Mutational analysis of a minibinder against molybdopterin synthase

The target is the catalytic subunit of a bacterial molybdopterin synthase: MFRIVRTPIVLERLVRAVRDPAAGAVVVFLGTTRNRNAGRRVVRLEYEAYGRMAAAEMRRLAAEAERRWPIRKVAMAHRIGLVPIGQASVAIAVSAGHRAEAFAACRWLIDRLKAIVPIWKREHFRGGRVWIGPQSGTPSRRPRAARRPSR

The starting design is a 67-residue minibinder: RESRRRREFADEIKAHFREFFGDDPDPDLWVDFEFGPDGRITVDVELESDDRLDRLRAEFSRDEFLQ

This is the structural model for those sequences.
């Protein structure tokens, strides 16, 4: 299961997708992006472009993980669009016969996937995107937005 | 005895979770273990930083717990 979704990531679906009778361990990572920036429309457009590339890269990373560790199954989901505070933007699940390889593969996948997201976002901004640009028309909110609770 | 095995297992799993956090000190790592009636163990951990709220969940069979 390697999916791009616009709805909340459902943890139990990833757990079920990697369950295997030979797997004694399942490890799932949920990454939450605290998106509080005023440029919501521009960020939404970026996420759609990332969505088309992300599924293929997730499948490639999973295949590589399966070659590197004796794991059973991998599932990954990436949510696009506006993700509310406290909801996951990305989920990675790994099942393996034993806990050591499940943890090792899951950690490696997290690190690899994090590298993809920043790179893809920068490429869209260089293509005339407005992340550093002037799409935000709410001028007085920036200093107060720096005091938003992000903890 | 099973109580001692549960503590040993919890310490092992906490060590794995600390690896996800790297060497950055997080002495307040809270780990909740649930030992189910069928012998399955589930565990959840949350890590909060300035920009992120990450969650790790794991499930283990009874056979994996007993190893």
């Amino acid at each position: 299961m390697f999916r791009i979704v616009r709805t909340p990531i459902v943890l139990e679906r990833l757990v079920r997708a990697v369950r295997d009778p030979a797997a004694g361990a399942v490890v799932v990572f949920l990454g939450t992006t605290r998106n509080r920036n005023a440029g919501r429309r521009v960020v939404r457009l970026e996420y759609e472009a990332y969505g088309r590339m992300a599924a293929a890269e997730m499948r490639r990373l999973a295949a590589e993980a399966e070659r590197r560790w004796p794991i059973r199954k991998v599932a990954m989901a990436h949510r696009i669009g506006l993700v509310p505070i406290g909801q996951a933007s990305v989920a990675i699940a790994v099942s393996a016969g034993h806990r050591a390889e499940a943890f090792a593969a899951c950690r490696w996948l997290i690190d690899r996937l994090k590298a993809i997201v920043p790179i893809w976002k920068r490429e869209h901004f260089r293509g005339g995107r407005v992340w550093i640009g002037p799409q935000s028309g709410t001028p007085s909110r920036r200093p107060r937005a720096a005091r938003r609770p992000s903890r | 005895r099973e109580s001692r095995r549960r503590r040993e297992f919890a310490d092992e799993i906490k060590a794995h979770f600390r690896e996800f956090f790297g060497d950055d000190p997080d002495p307040d790592l809270w780990v909740d273990f649930e030992f189910g009636p069928d012998g399955r163990i589930t565990v959840d951990v949350e890590l909060e930083s300035d920009d992120r709220l990450d969650r790790l969940r794991a499930e283990f069979s009874r056979d994996e717990f007993l190893q």

All structures and binding effects described here are computed predictions, and none has been measured experimentally.

Round 1 introduces F17Y and E19V into the binder's first helix, where Phe17 rests on target Phe103 and Glu19 makes a backbone hydrogen bond to target Arg107. Predicted affinity decreases sharply. Val19 keeps that bond, but Tyr17 finds no stable partner and the binder shifts. The added hydroxyl may suit this nonpolar surface poorly, although valine's low helix propensity could also contribute.

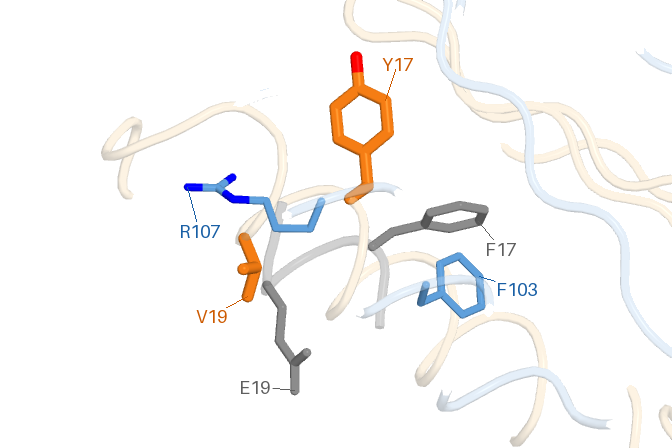
F17Y and E19V near target Phe103 and Arg107, with old side chains gray, new ones orange and target residues blue. Dashes in these pictures mark polar contacts in a single prediction; the text goes by what most predictions agree on, which may be fewer bonds.

Round 2 tests R57Y and Q67R on the starting design. Arg57, in the binder's third strand, touches target Leu11 and pairs with the Val28 backbone, while the terminal Gln67 hydrogen-bonds to target His98. Predicted binding is improved, and this variant becomes the parent. Tyr57 adds side-chain contact with target Val15 and Val28, Arg67 adds packing against His98, and binder Glu19 now forms a salt bridge with target Arg107. An aromatic ring plausibly suits the aliphatic patch better than arginine, but either mutation could be responsible.

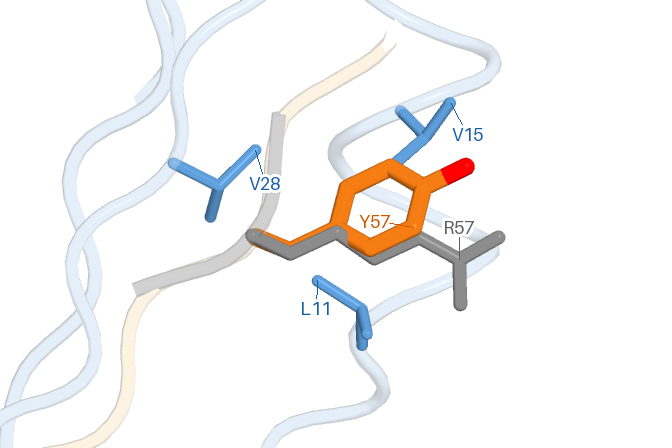
R57Y beside target Leu11, Val15 and Val28, with the old binder superposed on the new pose.

In round 3, R52S replaces an arginine close to the like-charged target Lys114, and L53I changes a residue whose backbone bonds to target Thr32. Computed binding goes down. Ile53 keeps those bonds, Ser52 only grazes target Thr32 and Arg34, and the pose moves. Any relief of repulsion seems outweighed, perhaps by that movement.

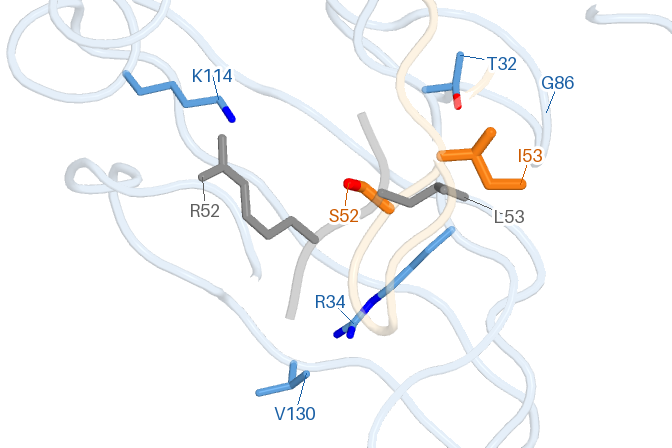
R52S and L53I with target Thr32, Arg34 and Lys114.

Round 4 combines E12D and D54Q. Binder Glu12 lies against target Arg99 in a salt bridge, and binder Asp54 touches target Phe29. The calculation disfavors the pair. Gln54 still meets Phe29, whereas the shorter Asp12 keeps the bridge without the packing. That loss may matter, as may the broken salt bridge between binder Glu19 and target Arg107.

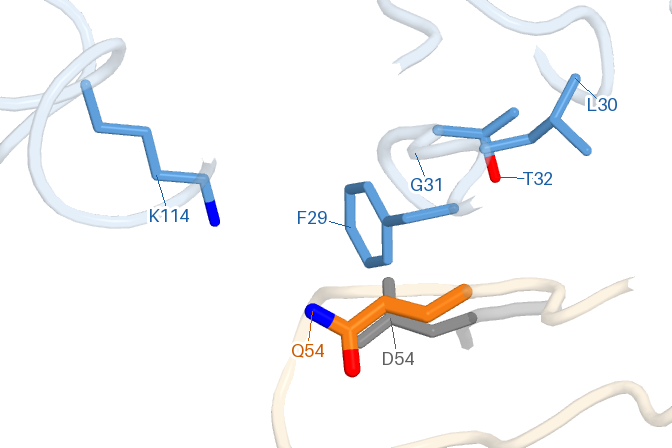
D54Q near target Phe29 and Lys114.

Round 5 pairs F20L with E34T, which lies outside the interface. Phe20, in the binder's first helix, contacts target Phe103, Cys106, Arg107 and Ile110. Predicted binding is essentially unchanged, and the parent is retained. Leu20 reaches only Phe103 and Arg107, but binder Phe21 now meets target Phe29, possibly compensating.

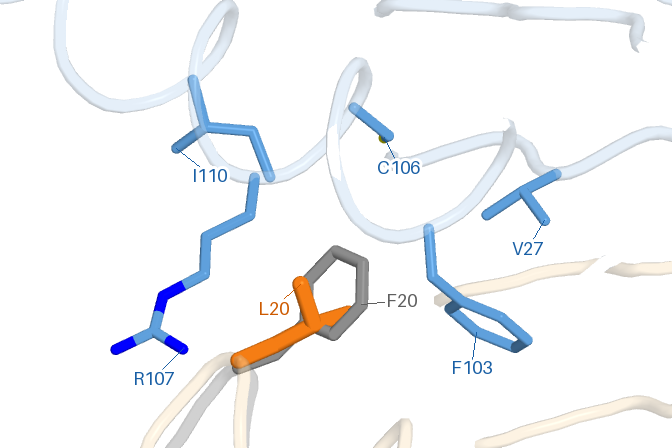
F20L among target Phe103, Cys106, Arg107 and Ile110.

Round 6 makes E46V and R55M. Binder Glu46 has no lasting target contact, while Arg55 leans on target Leu30 and pairs with its backbone. Computed binding stays about level, and neither mutation is kept. Val46 remains uninvolved and Met55 preserves both interactions, suggesting that they do not require a positive charge.

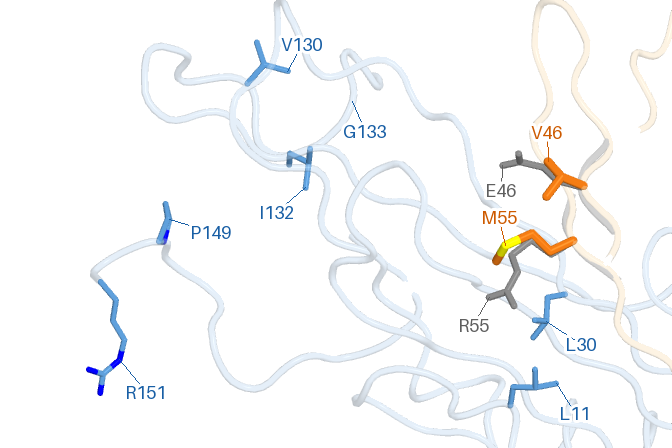
R55M and E46V with target Leu11, Leu30 and Val130.

Round 7 places tryptophans in the binder's first and second strands, F33W and E46W, at positions without persistent target contact. Predicted affinity decreases. Trp46 reaches target Arg148 and Trp33 gains no partner, so the contacts leave the decline unexplained.

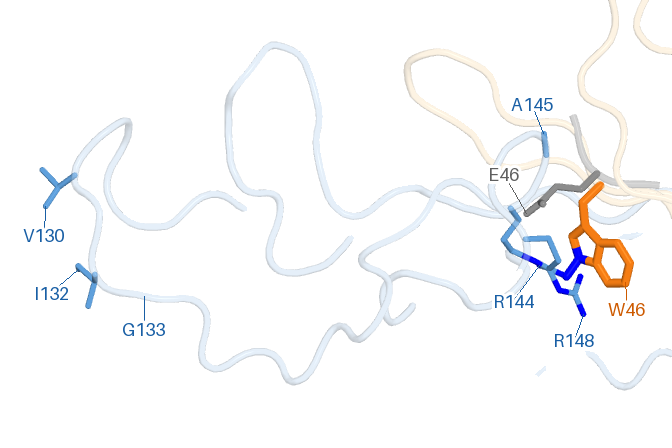
E46W near target Arg144 and Arg148.

Round 8 introduces E59Y and S61G. Binder Glu59 forms a salt bridge with target Arg19 and pairs with the Val26 backbone, while Ser61, in the following loop, touches and backbone-bonds to target Gly24. The variant is strongly disfavored by the calculation. It cannot be placed reliably, so new contacts are unknown; glycine may loosen the end of the paired strand.

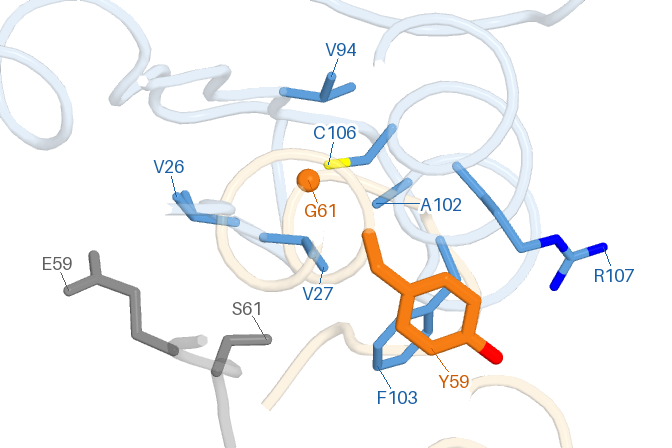
E59Y and S61G superposed on the parent's pose, with target Val26, Val27 and Phe103.

In round 9, W30L alters a first-strand residue that does not engage the target, and R55K alters the partner of target Leu30. Computed binding goes down steeply. Lys55 holds the same contacts, although binder Glu19 loses its salt bridge. Since position 55 accepts methionine, a plausible cause is that removing Trp30 weakens the binder's own fold.

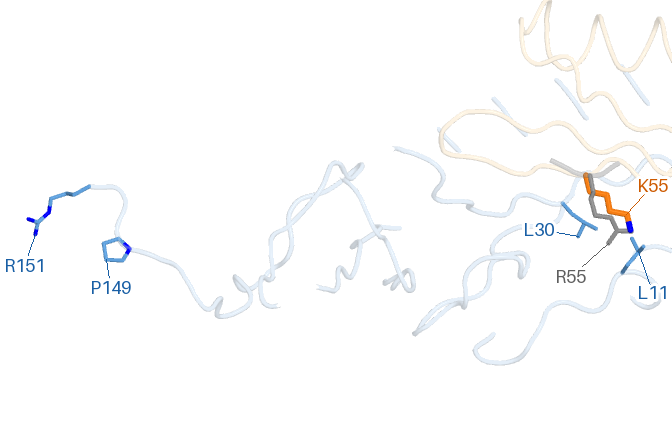
R55K beside target Leu11 and Leu30.

Round 10 tests F17I, at the contact with target Phe103, and E59I, at the salt bridge with target Arg19. Predicted affinity increases, and both mutations pass into the parent. Ile17 still touches Phe103, while Ile59 keeps its backbone pairing and exchanges the bridge for contact with target Val15. Binder His16 and Phe20 also gain target Ala100 and Phe29, respectively. Broader nonpolar packing probably outweighs the lost charge pairing, though neither mutation is isolated.

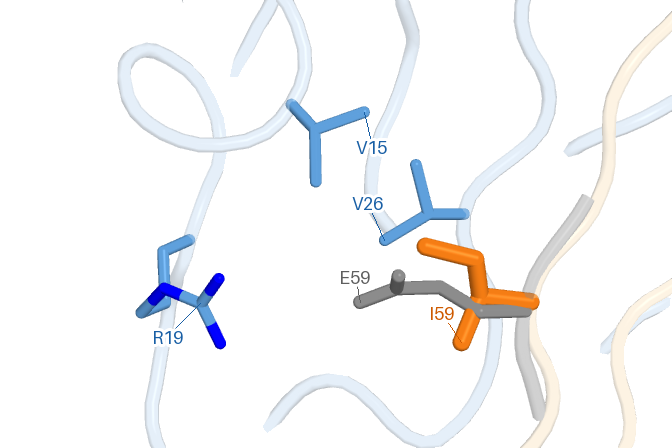
E59I with target Val15, Arg19 and Val26.

Round 11 applies R52E, reversing the charge near target Lys114, and R55P, at the backbone pairing with target Leu30. Predicted binding is greatly reduced, and no dependable complex emerges. Proline lacks an amide hydrogen and distorts strands, which likely overwhelms any benefit from the new charge.

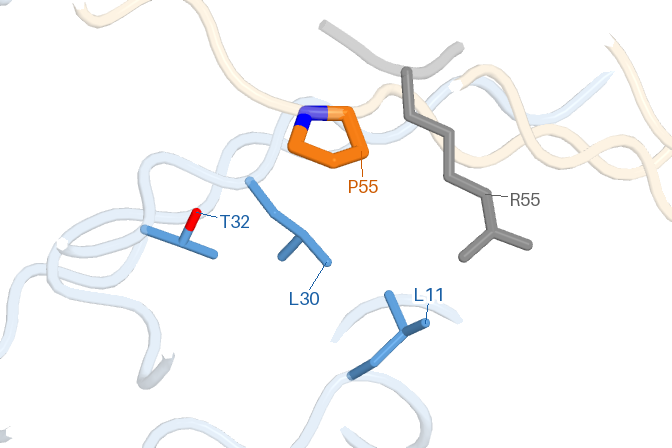
R55P near target Leu11, Leu30 and Thr32.

Round 12 combines D50W, at a loop position free of steady contacts, with Y57V, at the ring covering target Leu11 and Val15. The calculation strongly disfavors this variant and leaves its placement uncertain. Valine may be too short to cover the patch, or tryptophan may disturb the loop.

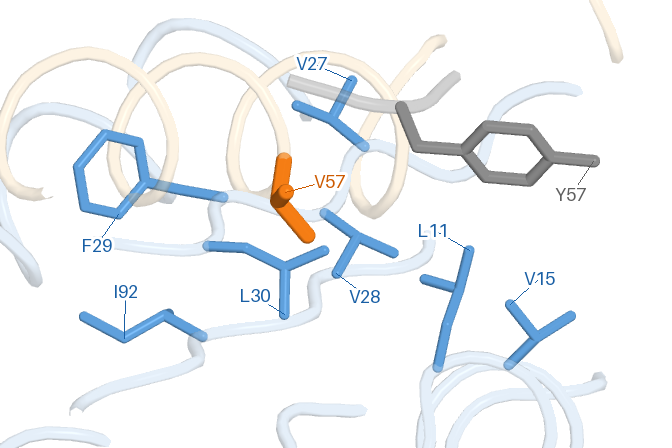
Y57V overlaid on the parent's pose, with target Leu11, Val15 and Val28.

Round 13 makes V45N and D54E. Binder Val45 sits in the second strand without a target partner, and Asp54 lies against target Phe29. Predicted affinity decreases markedly, with no trustworthy pose to inspect. A polar asparagine could destabilize the binder's sheet, although lengthening residue 54 may also cost something.

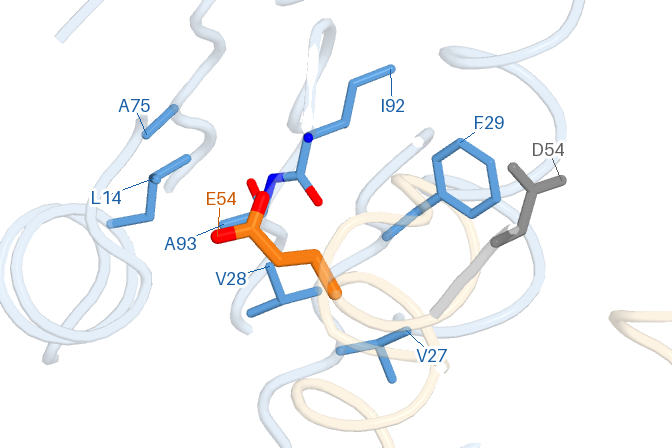
D54E overlaid on the parent's pose, with target Val27, Val28 and Phe29.

Round 14 joins E48I, where the parent has no stable contact, to F60Y, whose original ring sits among target Ala25, Arg99 and Phe103. Computed binding goes down substantially. Ile48 merely brushes target Arg34, and Tyr60 loses Phe103. As in round 1, a hydroxyl appears poorly accommodated beside this target ring.

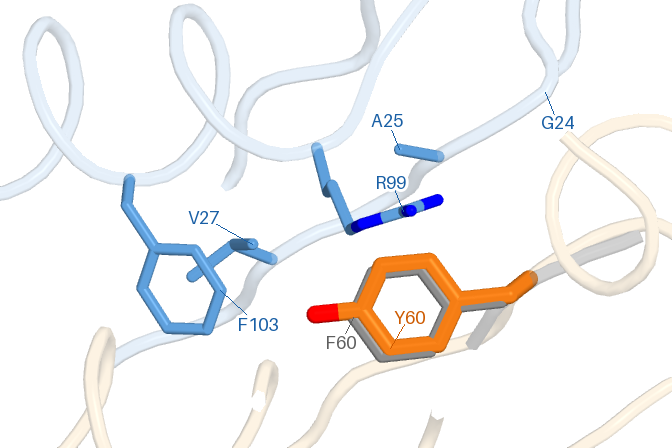
F60Y among target Ala25, Arg99 and Phe103.

In round 15, I59E restores glutamate at the contact with target Val15, and S61A removes the hydroxyl from the residue bonded to target Gly24. Predicted binding is severely reduced, and the binding mode is unresolved. Earlier parents tolerate Glu59, so suspicion falls on losing Ser61, which is also replaced in round 8.

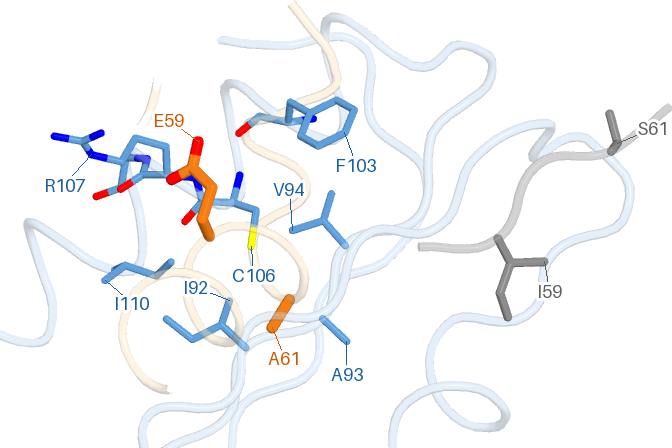
I59E and S61A superposed on the parent's pose, with target Phe103, Cys106 and Arg107.

Round 16 tests D51V and E64A. Binder Asp51 skims target Arg34, while Glu64, in the second helix, nestles against target Gly24, His98 and Arg99, hydrogen-bonding to the latter two and pairing with the arginine's charge. The pair is heavily disfavored by the calculation. Val51 remains peripheral, but Ala64 retains only a backbone bond to Arg99. Loss of this polar network is the likely cause.

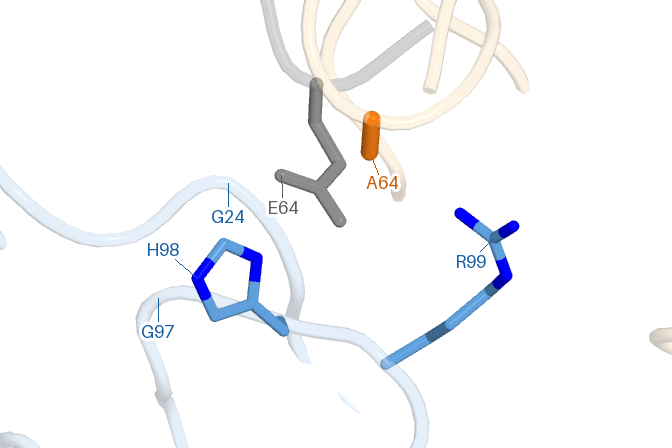
E64A with target Gly24, His98 and Arg99.

Round 17 introduces S49Q, at a second-strand position with no regular partner, and R55Y, opposite target Leu30. Predicted affinity hardly moves, so the parent stands. Gln49 adds a backbone hydrogen bond to target Arg34, and Tyr55 keeps the Leu30 contacts. Backbone pairing again seems more important at position 55 than side-chain identity.

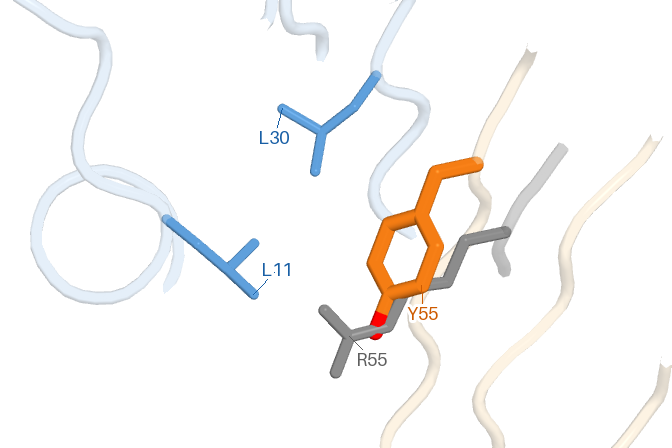
R55Y beside target Leu11 and Leu30.

Round 18 makes I17V and I59L, at the isoleucines touching target Phe103 and Val15, respectively. Computed binding goes down sharply, and no reliable pose results. Valine may fall short of Phe103, and both changes move against the usual preferences of helix and strand, but these explanations are tentative.

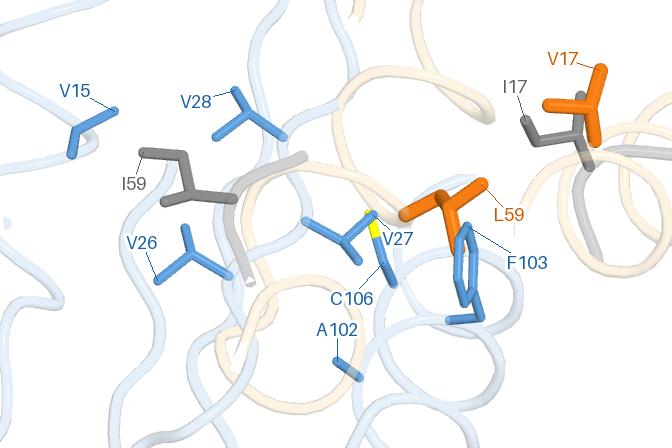
I17V and I59L overlaid on the parent's pose, with target Val15, Val26 and Phe103.

Round 19 combines E48R, at a residue lacking steady target contact, with A58Q, at a small side chain against target Val27. Predicted binding is much reduced, and the complex is poorly defined. Glutamine may be too large and polar for this site, while Arg48 could repel target Arg34.

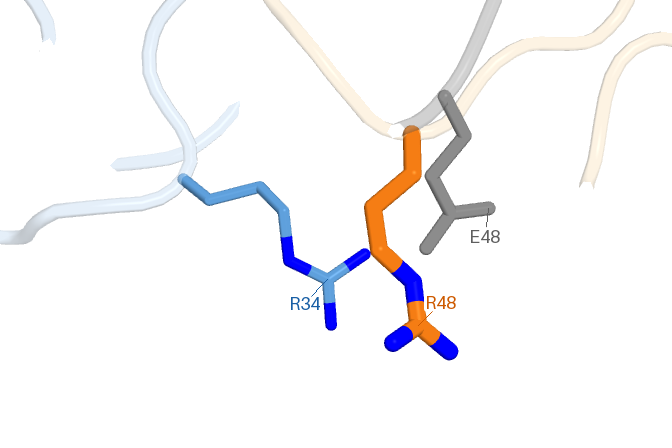
E48R superposed on the parent's pose, with target Arg34.

The best design is the product of round 10, carrying F17I, R57Y, E59I and Q67R. Its interface is confidently modelled, and its predicted binding is greatly improved over the start. Its sequence is: RESRRRREFADEIKAHIREFFGDDPDPDLWVDFEFGPDGRITVDVELESDDRLDRLYAIFSRDEFLR

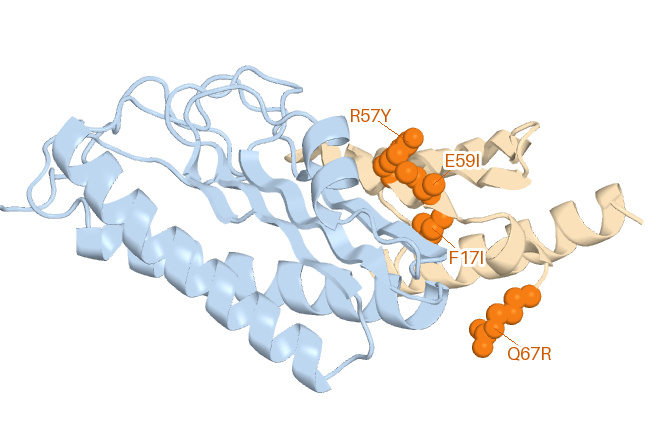
The final complex, with the target pale blue, the binder pale orange and side chains that differ from the start as orange spheres.

The predictions favor a binder whose residues 53, 55, 57, 59 and 61 pair through their backbones with the target segment from Thr32 to Gly24. Along this strand, binder Tyr57 and Ile59 cover target Leu11 and Val15, and the small Ala58 fits against target Val27, while position 55 accepts arginine, methionine or tyrosine. Target Phe103 calls for nonpolar neighbors, supplied by binder Ile13, Ile17, Phe20 and Phe60. Target Arg99 favors glutamates at binder positions 12 and 64, with Ser61 and Arg67 engaging target Gly24 and His98 nearby.

Because the mutations come in pairs, individual prohibitions remain inferences. The calculations argue against proline in the paired strand, tyrosine at binder position 17 or 60, valine at 17 or 57, a large polar residue at 58, and removal of Ser61 or Glu64. They also favor keeping binder Trp30 and Val45, which may support the fold that presents this interface.